# Nanobody variants against a Ruminococcus acetyltransferase

The target was [ribosomal protein bS18]-alanine N-acetyltransferase from Ruminococcus.

Target sequence: MLTIVKMNEENVEQAAQVAAQCLREAWSVETCRKQLTNPNDTTLVAFESDKAVGFLSCWCIAGEAEINNVCVLPDHRRKGIAKAMFDKLAELLPDAQSWVLEVRESNTAAIALYESLGFSPAGVRRNFYEDPTENAVIMVK

Starting nanobody, numbered sequentially along the chain: QLQLVESGGGLVQAGGSMRLSCAASRNIFGRMVGWHRQAPGKQRELVAKIFREAQDYADSVKGRFTISRDNTKNTVYLQMNSLKVEDTAVYYCAAYDGSRGKEYWGQGTQVTVSS

Predicted starting complex, target first:
């Protein structure tokens, strides 16, 4: 049974564990806890039964939503979990007027995922990422 | 490491104007940037944020303060008009890297509004 919930005090450690398993520069547990009191933050955790399997972090300011991180554990991909998290996010942010994210130019799998979710390329930020230095593709919806 | 340096603070009479600058050592396009302030004996408070085309302001400064950026200079500005004595504070620039959950802060610049 798939459940999408907001990150909270009870699940914050599980959220950080999922992020650490599938993101290159994941939020620490401490960083996740800081977001619990951030009014601009909406961070979601996907559960299959009792196991956290997905993580999505988003900041929204003045109707503009930024997707900061999206990940689904490799063993749980291609089951619509990312889409379910984005659908839940849209439900929680009904006044978001635009959606934006940045992604490494070389990350063609993530770009394809975002395109399947309705994002399209809108520009490039030169040398935006470090370790290694790489351009970011700006994607909007 | 991203470094932020505020400038432009000082002494100004009530009703006057002042422009603060926050110069970044690296490209900050696409990052959320905020101005915060801390008056003596008070907690630090958010004054203004800018992210892409969106700006947001504390109620106490709406209509008087304007946040903007110059992408060619990696600089964010805070234009402060109709200054009041209660605007006296140290003003801090912060940049946020949401992907890494990191905050970068400047050392602050003093703004003193005299009556």
């Amino acid at each position: 049974m798939l459940t999408i919930v907001k990150m909270n005090e009870e699940n914050v450690e599980q959220a950080a564990q999922v992020a650490a398993q599938c993101l290159r520069e994941a939020w620490s547990v401490e960083t996740c806890r800081k977001q619990l009191t951030n009014p601009n933050d909406t961070t979601l955790v996907a559960f299959e039964s009792d196991k956290a399997v997905g993580f999505l972090s988003c900041w929204c300011i003045a109707g503009e939503a930024e997707i900061n991180n999206v990940c689904v554990l490799p063993d749980h991909r291609r089951k619509g979990i990312a889409k379910a998290m984005f659908d839940k996010l849209a439900e929680l942010l009904p006044d978001a007027q635009s959606w934006v994210l940045e992604v490494r130019e070389s990350n063609t799998a993530a770009i394809a995922l975002y395109e399947s979710l309705g994002f399209s390329p809108a520009g490039v930020r030169r040398n935006f990422y470090e370790d290694p230095t790489e351009n970011a593709v700006i994607m909007v919806k | 490491q991203l470094q932020l340096v505020e400038s432009g603070g000082g002494l100004v009479q009530a009703g006057g104007s002042m422009r603060l600058s926050c110069a970044a050592s690296r490209n900050i396009f696409g990052r959320m940037v905020g101005w915060h302030r801390q008056a003596p004996g008070k907690q630090r408070e958010l004054v203004a944020k800018i992210f892409r085309e969106a700006q947001d302001y504390a109620d106490s400064v709406k209509g008087r303060f304007t946040i903007s950026r110059d992408n060619t200079k990696n600089t964010v500005y805070l234009q402060m008009n109709s200054l009041k004595v209660e605007d006296t504070a140290v003003y801090y620039c912060a940049a946020y890297d949401g992907s890494r959950g990191k905050e970068y802060w400047g050392q602050g610049t003093q703004v003193t509004v005299s009556s």

All structures and binding effects described here were predicted by computation, not measured.

## R52L+S99K

The R52L+S99K candidate was predicted to bind better than the starting design and became the reference. In CDR2, leucine gave up a salt bridge with target E102 but removed a positive charge near target R125 and met target I138. In CDR3, lysine kept the backbone hydrogen bond to target N69, added bonds to target W27 and N68, and lay against target F128 and Y129. The pose shifted, and neither substitution could be credited alone.

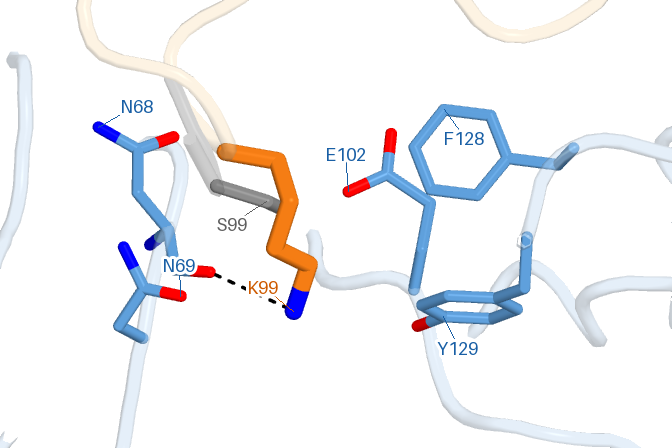
S99K is shown with the old side chain in gray, the new one in orange, and target N68, N69, E102, F128 and Y129 in blue. The close-ups each come from a single predicted structure, whose polar contacts are dashed; the discussion ignores those that don't recur across predictions.

## R31F

For R31F, the predicted outcome was a gain of affinity, and it was carried forward. The CDR1 arginine had sat near target R125, whereas phenylalanine made no lasting contact, suggesting relief of charge repulsion. The pose shifted again, bringing binder F29 against target V100 and E102, and binder N27 against target F128.

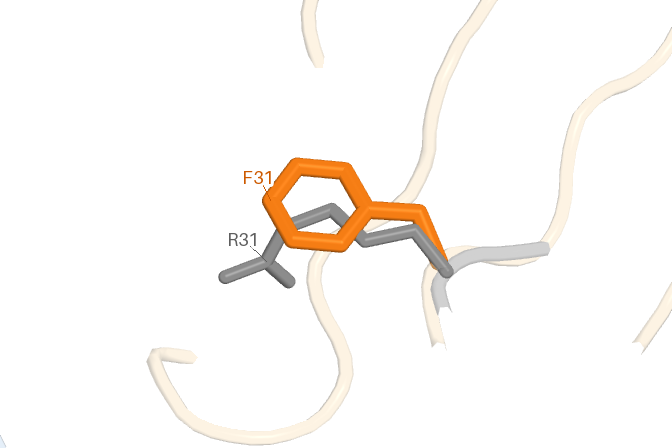
R31F is shown with the previous binder superimposed on the new pose.

## M32V+G98Q

Carrying M32V+G98Q, the binder formed a far weaker predicted interaction than the reference, which was retained. Valine in CDR1 sat more firmly against target W59 and I61, and glutamine in CDR3 added hydrogen bonds to target E66 and N68. However, binder L52 lost contact with target A65 and E66. Glutamine may have crowded the site, or the loss of methionine may have been costly.

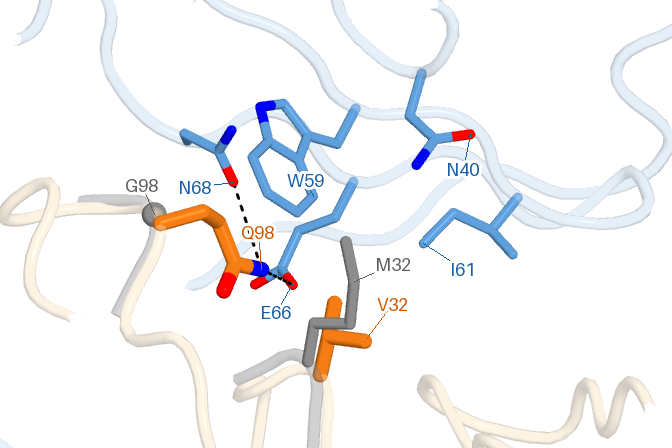
M32V+G98Q is shown with target N40, W59, I61, E66 and N68.

## N27R

N27R made predicted binding weaker and was dropped. The CDR1 asparagine had rested against target R125 and F128, while arginine only grazed target R126. Nearby, binder F29 lost target V100 and E102. A long, positive side chain probably suited this arginine-bearing patch poorly.

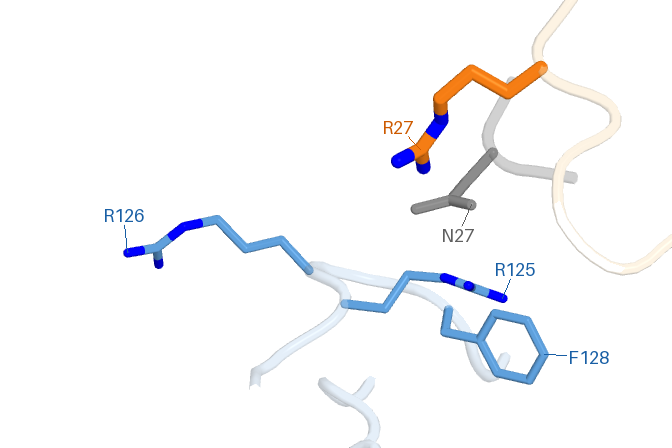
N27R is shown with target R125, R126 and F128.

## Y96V

The Y96V candidate was modelled as a better binder and became the reference. Both tyrosine and valine at this CDR3 position lay against target W59, so the contacts did not explain the gain.

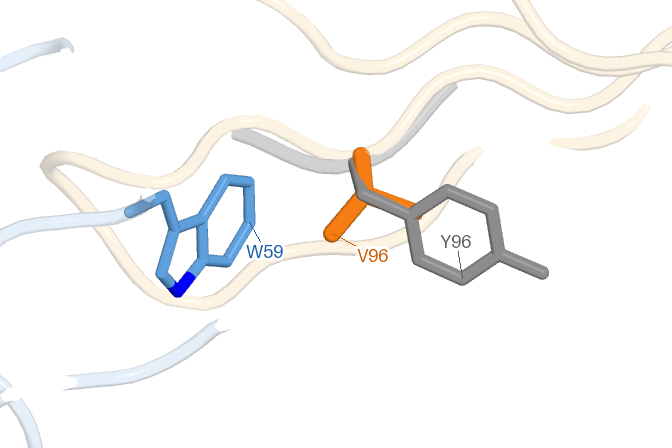
Y96V is shown with target W59.

## F51K

For F51K, the prediction was a large loss of affinity, and the reference stood. The CDR2 phenylalanine had covered target W59, I61 and E66. Lysine formed a salt bridge with E66 but left the hydrophobic pair, and binder F29 lost target V100, E102 and I138. The new charge pair apparently could not replace nonpolar contact.

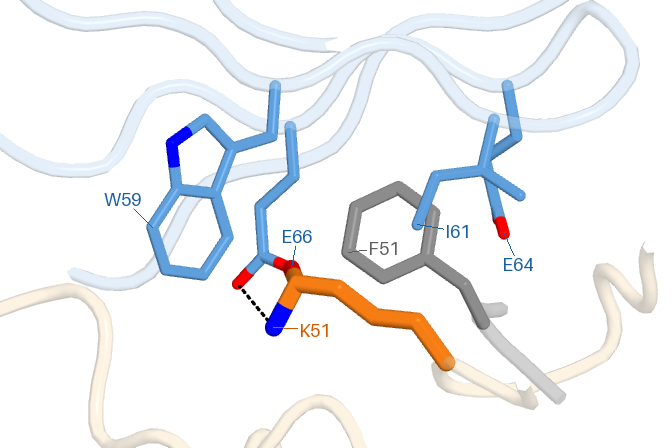
F51K is shown with target W59, I61, E64 and E66.

## K99I+G101Y

With K99I+G101Y in CDR3, the computed interaction was weaker than that of the reference, and neither substitution was kept. Isoleucine preserved the backbone bonds to target W27 and N69 but lost lysine's bond to target N68 and its salt bridge with target E102. Tyrosine spread across target W27, T31, K34, Q35 and W59, where glycine had made little contact. Losing lysine's polar interactions may have outweighed that added surface.

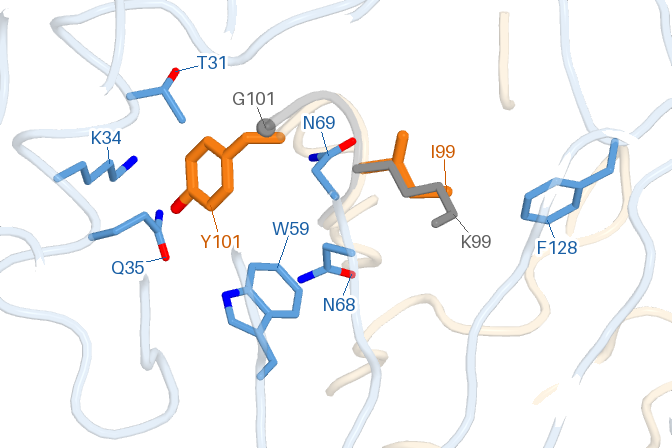
K99I+G101Y is shown with target T31, K34, Q35, W59, N68, N69 and F128.

## F29Y+L52V

F29Y+L52V made modelled binding far weaker and was discarded. Tyrosine in CDR1 kept target R125 but lost target V100, E102 and I138, while the shorter valine in CDR2 no longer reached target A65 and V100. A poorly accommodated hydroxyl, reduced reach or both could have been responsible.

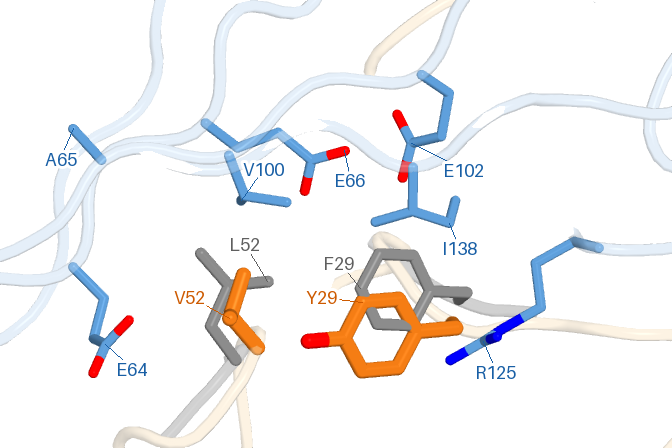
F29Y+L52V is shown with target E64, A65, E66, V100, E102, R125 and I138.

## F51L

The F51L candidate was a better predicted binder than the reference and replaced it. Leucine kept the contacts with target W59, I61 and E66 and added C60, while binder M32 and K49 both reached target N40. A smaller side chain that remained nonpolar seemed to let CDR2 settle against these target strands.

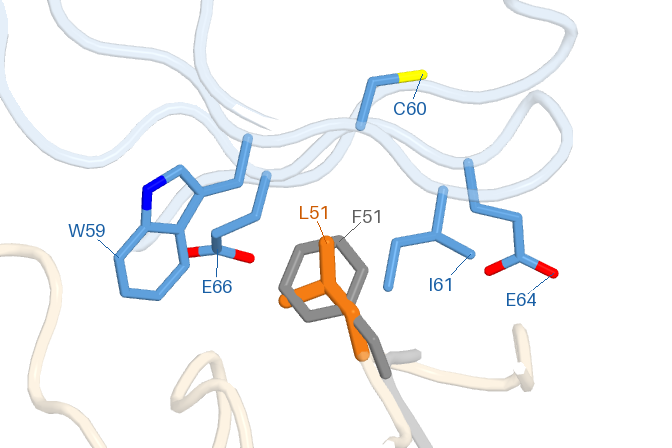
F51L is shown with target W59, C60, I61, E64 and E66.

## L52I

For L52I, predicted affinity was essentially unchanged, so leucine stayed. Isoleucine still touched target E64 and V100, losing contact with target E66 but gaining a backbone hydrogen bond to E64. These differences between the isomers appeared to balance.

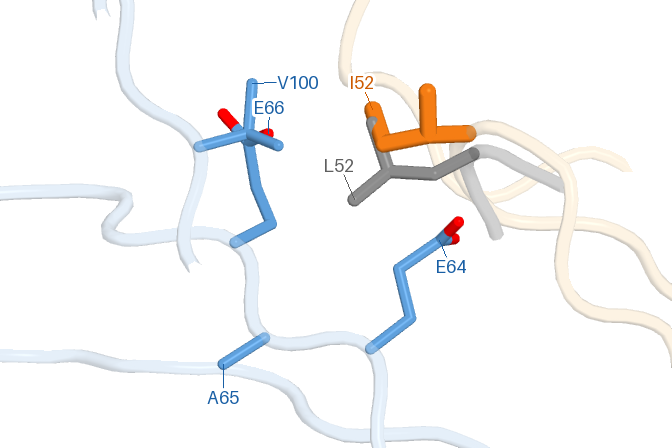
L52I is shown with target E64, A65, E66 and V100.

## N27D+F29M

Carrying N27D+F29M in CDR1, the binder roughly matched the reference in computed affinity, and the pair was not adopted. Aspartate stayed against target F128 and added a salt bridge with target R125. Methionine kept target E102 and I138 but lost V100 and R125. A gain at one position may have offset a loss at the other.

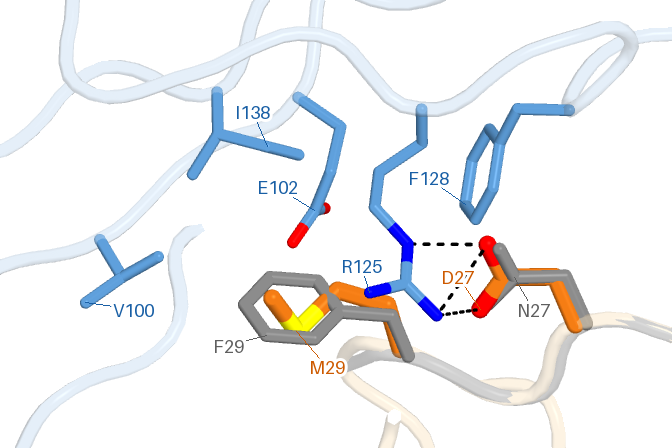
N27D+F29M is shown with target V100, E102, R125, F128 and I138.

## M32S

M32S made predicted binding far weaker and was rejected. The CDR1 methionine had spanned target N40, W59 and I61, of which serine reached only W59. Binder F29, L51 and K99 also lost contacts, suggesting that the long nonpolar side chain supported the wider interface.

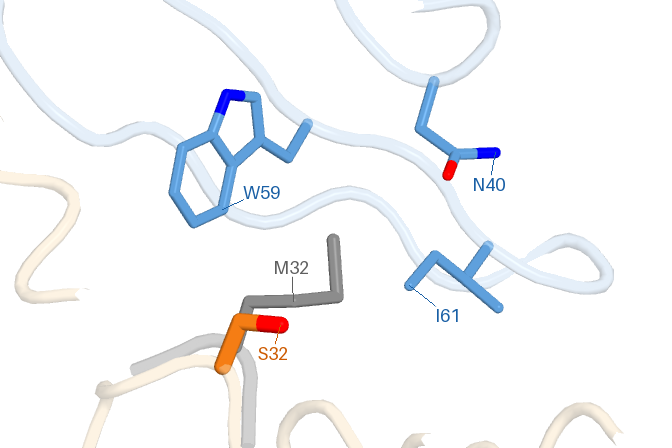
M32S is shown with target N40, W59 and I61.

## N27L

The N27L candidate was predicted to bind less well than the reference and was set aside. Leucine kept target F128 and added target R125, although binder L52 lost target E66. The contacts offered no clear explanation, but together with N27R the result suggested a preference for a small polar residue.

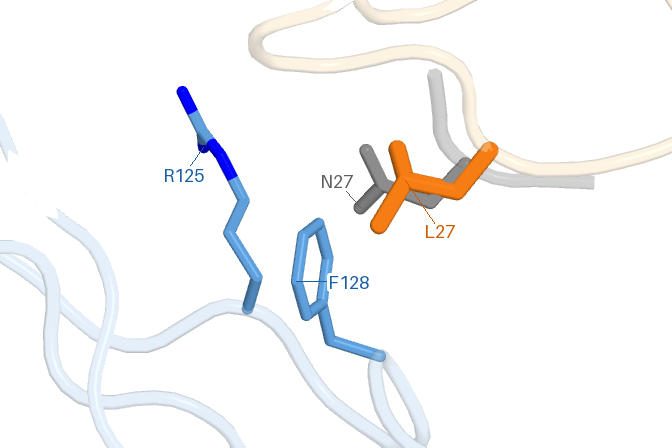
N27L is shown with target R125 and F128.

## E53T+Q55A

For E53T+Q55A in CDR2, the computed outcome was no appreciable change in affinity, and the reference remained. Threonine kept the backbone hydrogen bond to target E64 and also bonded to it through its side chain. Alanine, like glutamine, only brushed target I61. Contacts lost by binder L51, L52 and K99 may have cancelled any benefit.

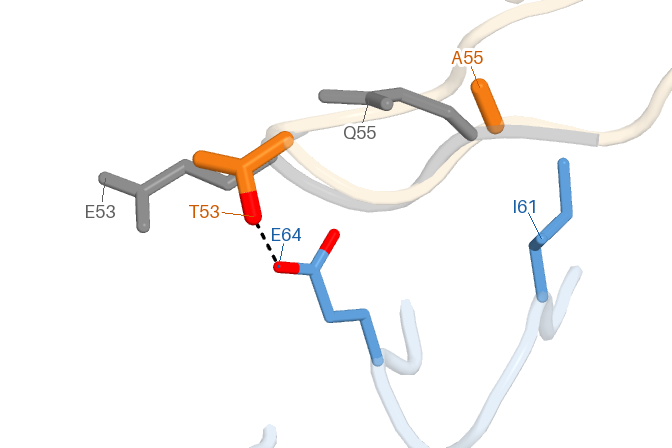
E53T+Q55A is shown with target I61 and E64.

## R100Q

With R100Q, the modelled interaction was about as strong as that of the reference, which kept its arginine. Glutamine in CDR3 stayed against target E25 and replaced the salt bridge with a hydrogen bond, so the charge appeared dispensable.

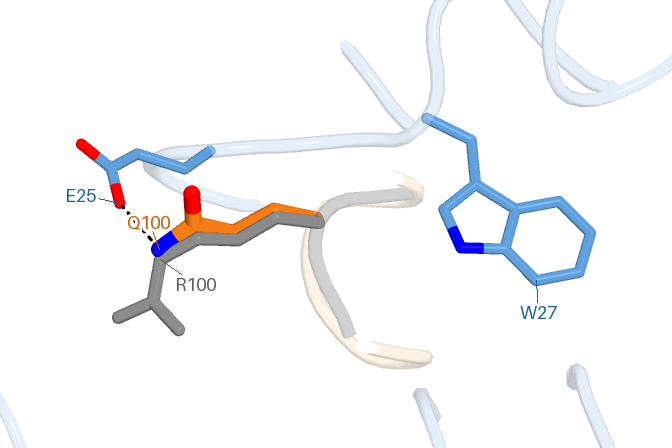
R100Q is shown with target E25 and W27.

## Q55T

Q55T made little difference to predicted binding and was not carried forward. Both side chains only skimmed target I61, consistent with a peripheral CDR2 position.

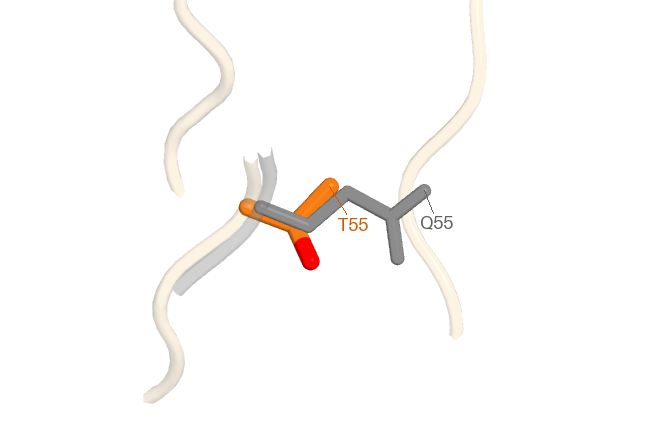
Q55T is shown with no target residue near enough to be drawn.

## The final design: R31F+F51L+R52L+Y96V+S99K

The best design overall was the reference established by F51L, which was predicted to bind far better than the starting nanobody.

Final sequence: QLQLVESGGGLVQAGGSMRLSCAASRNIFGFMVGWHRQAPGKQRELVAKILLEAQDYADSVKGRFTISRDNTKNTVYLQMNSLKVEDTAVYYCAAVDGKRGKEYWGQGTQVTVSS

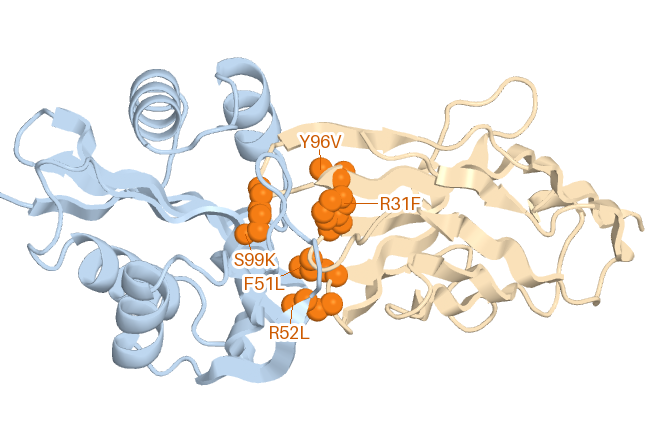
The final complex is shown with the target in pale blue, the binder in pale orange and the side chains that differ from the start as orange spheres.

## What the predictions favored

The predictions favored nonpolar side chains over the target's strands. Binder M32, L51 and V96 gathered around target W59, with M32 and L51 also covering target I61. Methionine was preferred to serine at position 32, while aliphatic residues outperformed aromatic ones at 51 and 96. Binder F29 and L52 covered the area around target V100, and isoleucine served about equally at 52.

Polar contacts completed the interface. Binder K99 engaged target N68, N69 and E102, and the backbones of binder G98 and E53 bonded to target W27 and E64, respectively. Binder position 27 favored a small polar residue, whereas positions 53, 55 and 100 tolerated the substitutions tried.

The predictions argued against arginine at binder positions 27 and 31, near target R125, and against leucine at 27, serine at 32 and lysine at 51. M32V+G98Q, K99I+G101Y and F29Y+L52V were unfavorable as pairs, with individual contributions unresolved. Overall, preserving the nonpolar contacts and avoiding like charges served predicted affinity better than simply adding hydrogen bonds or salt bridges.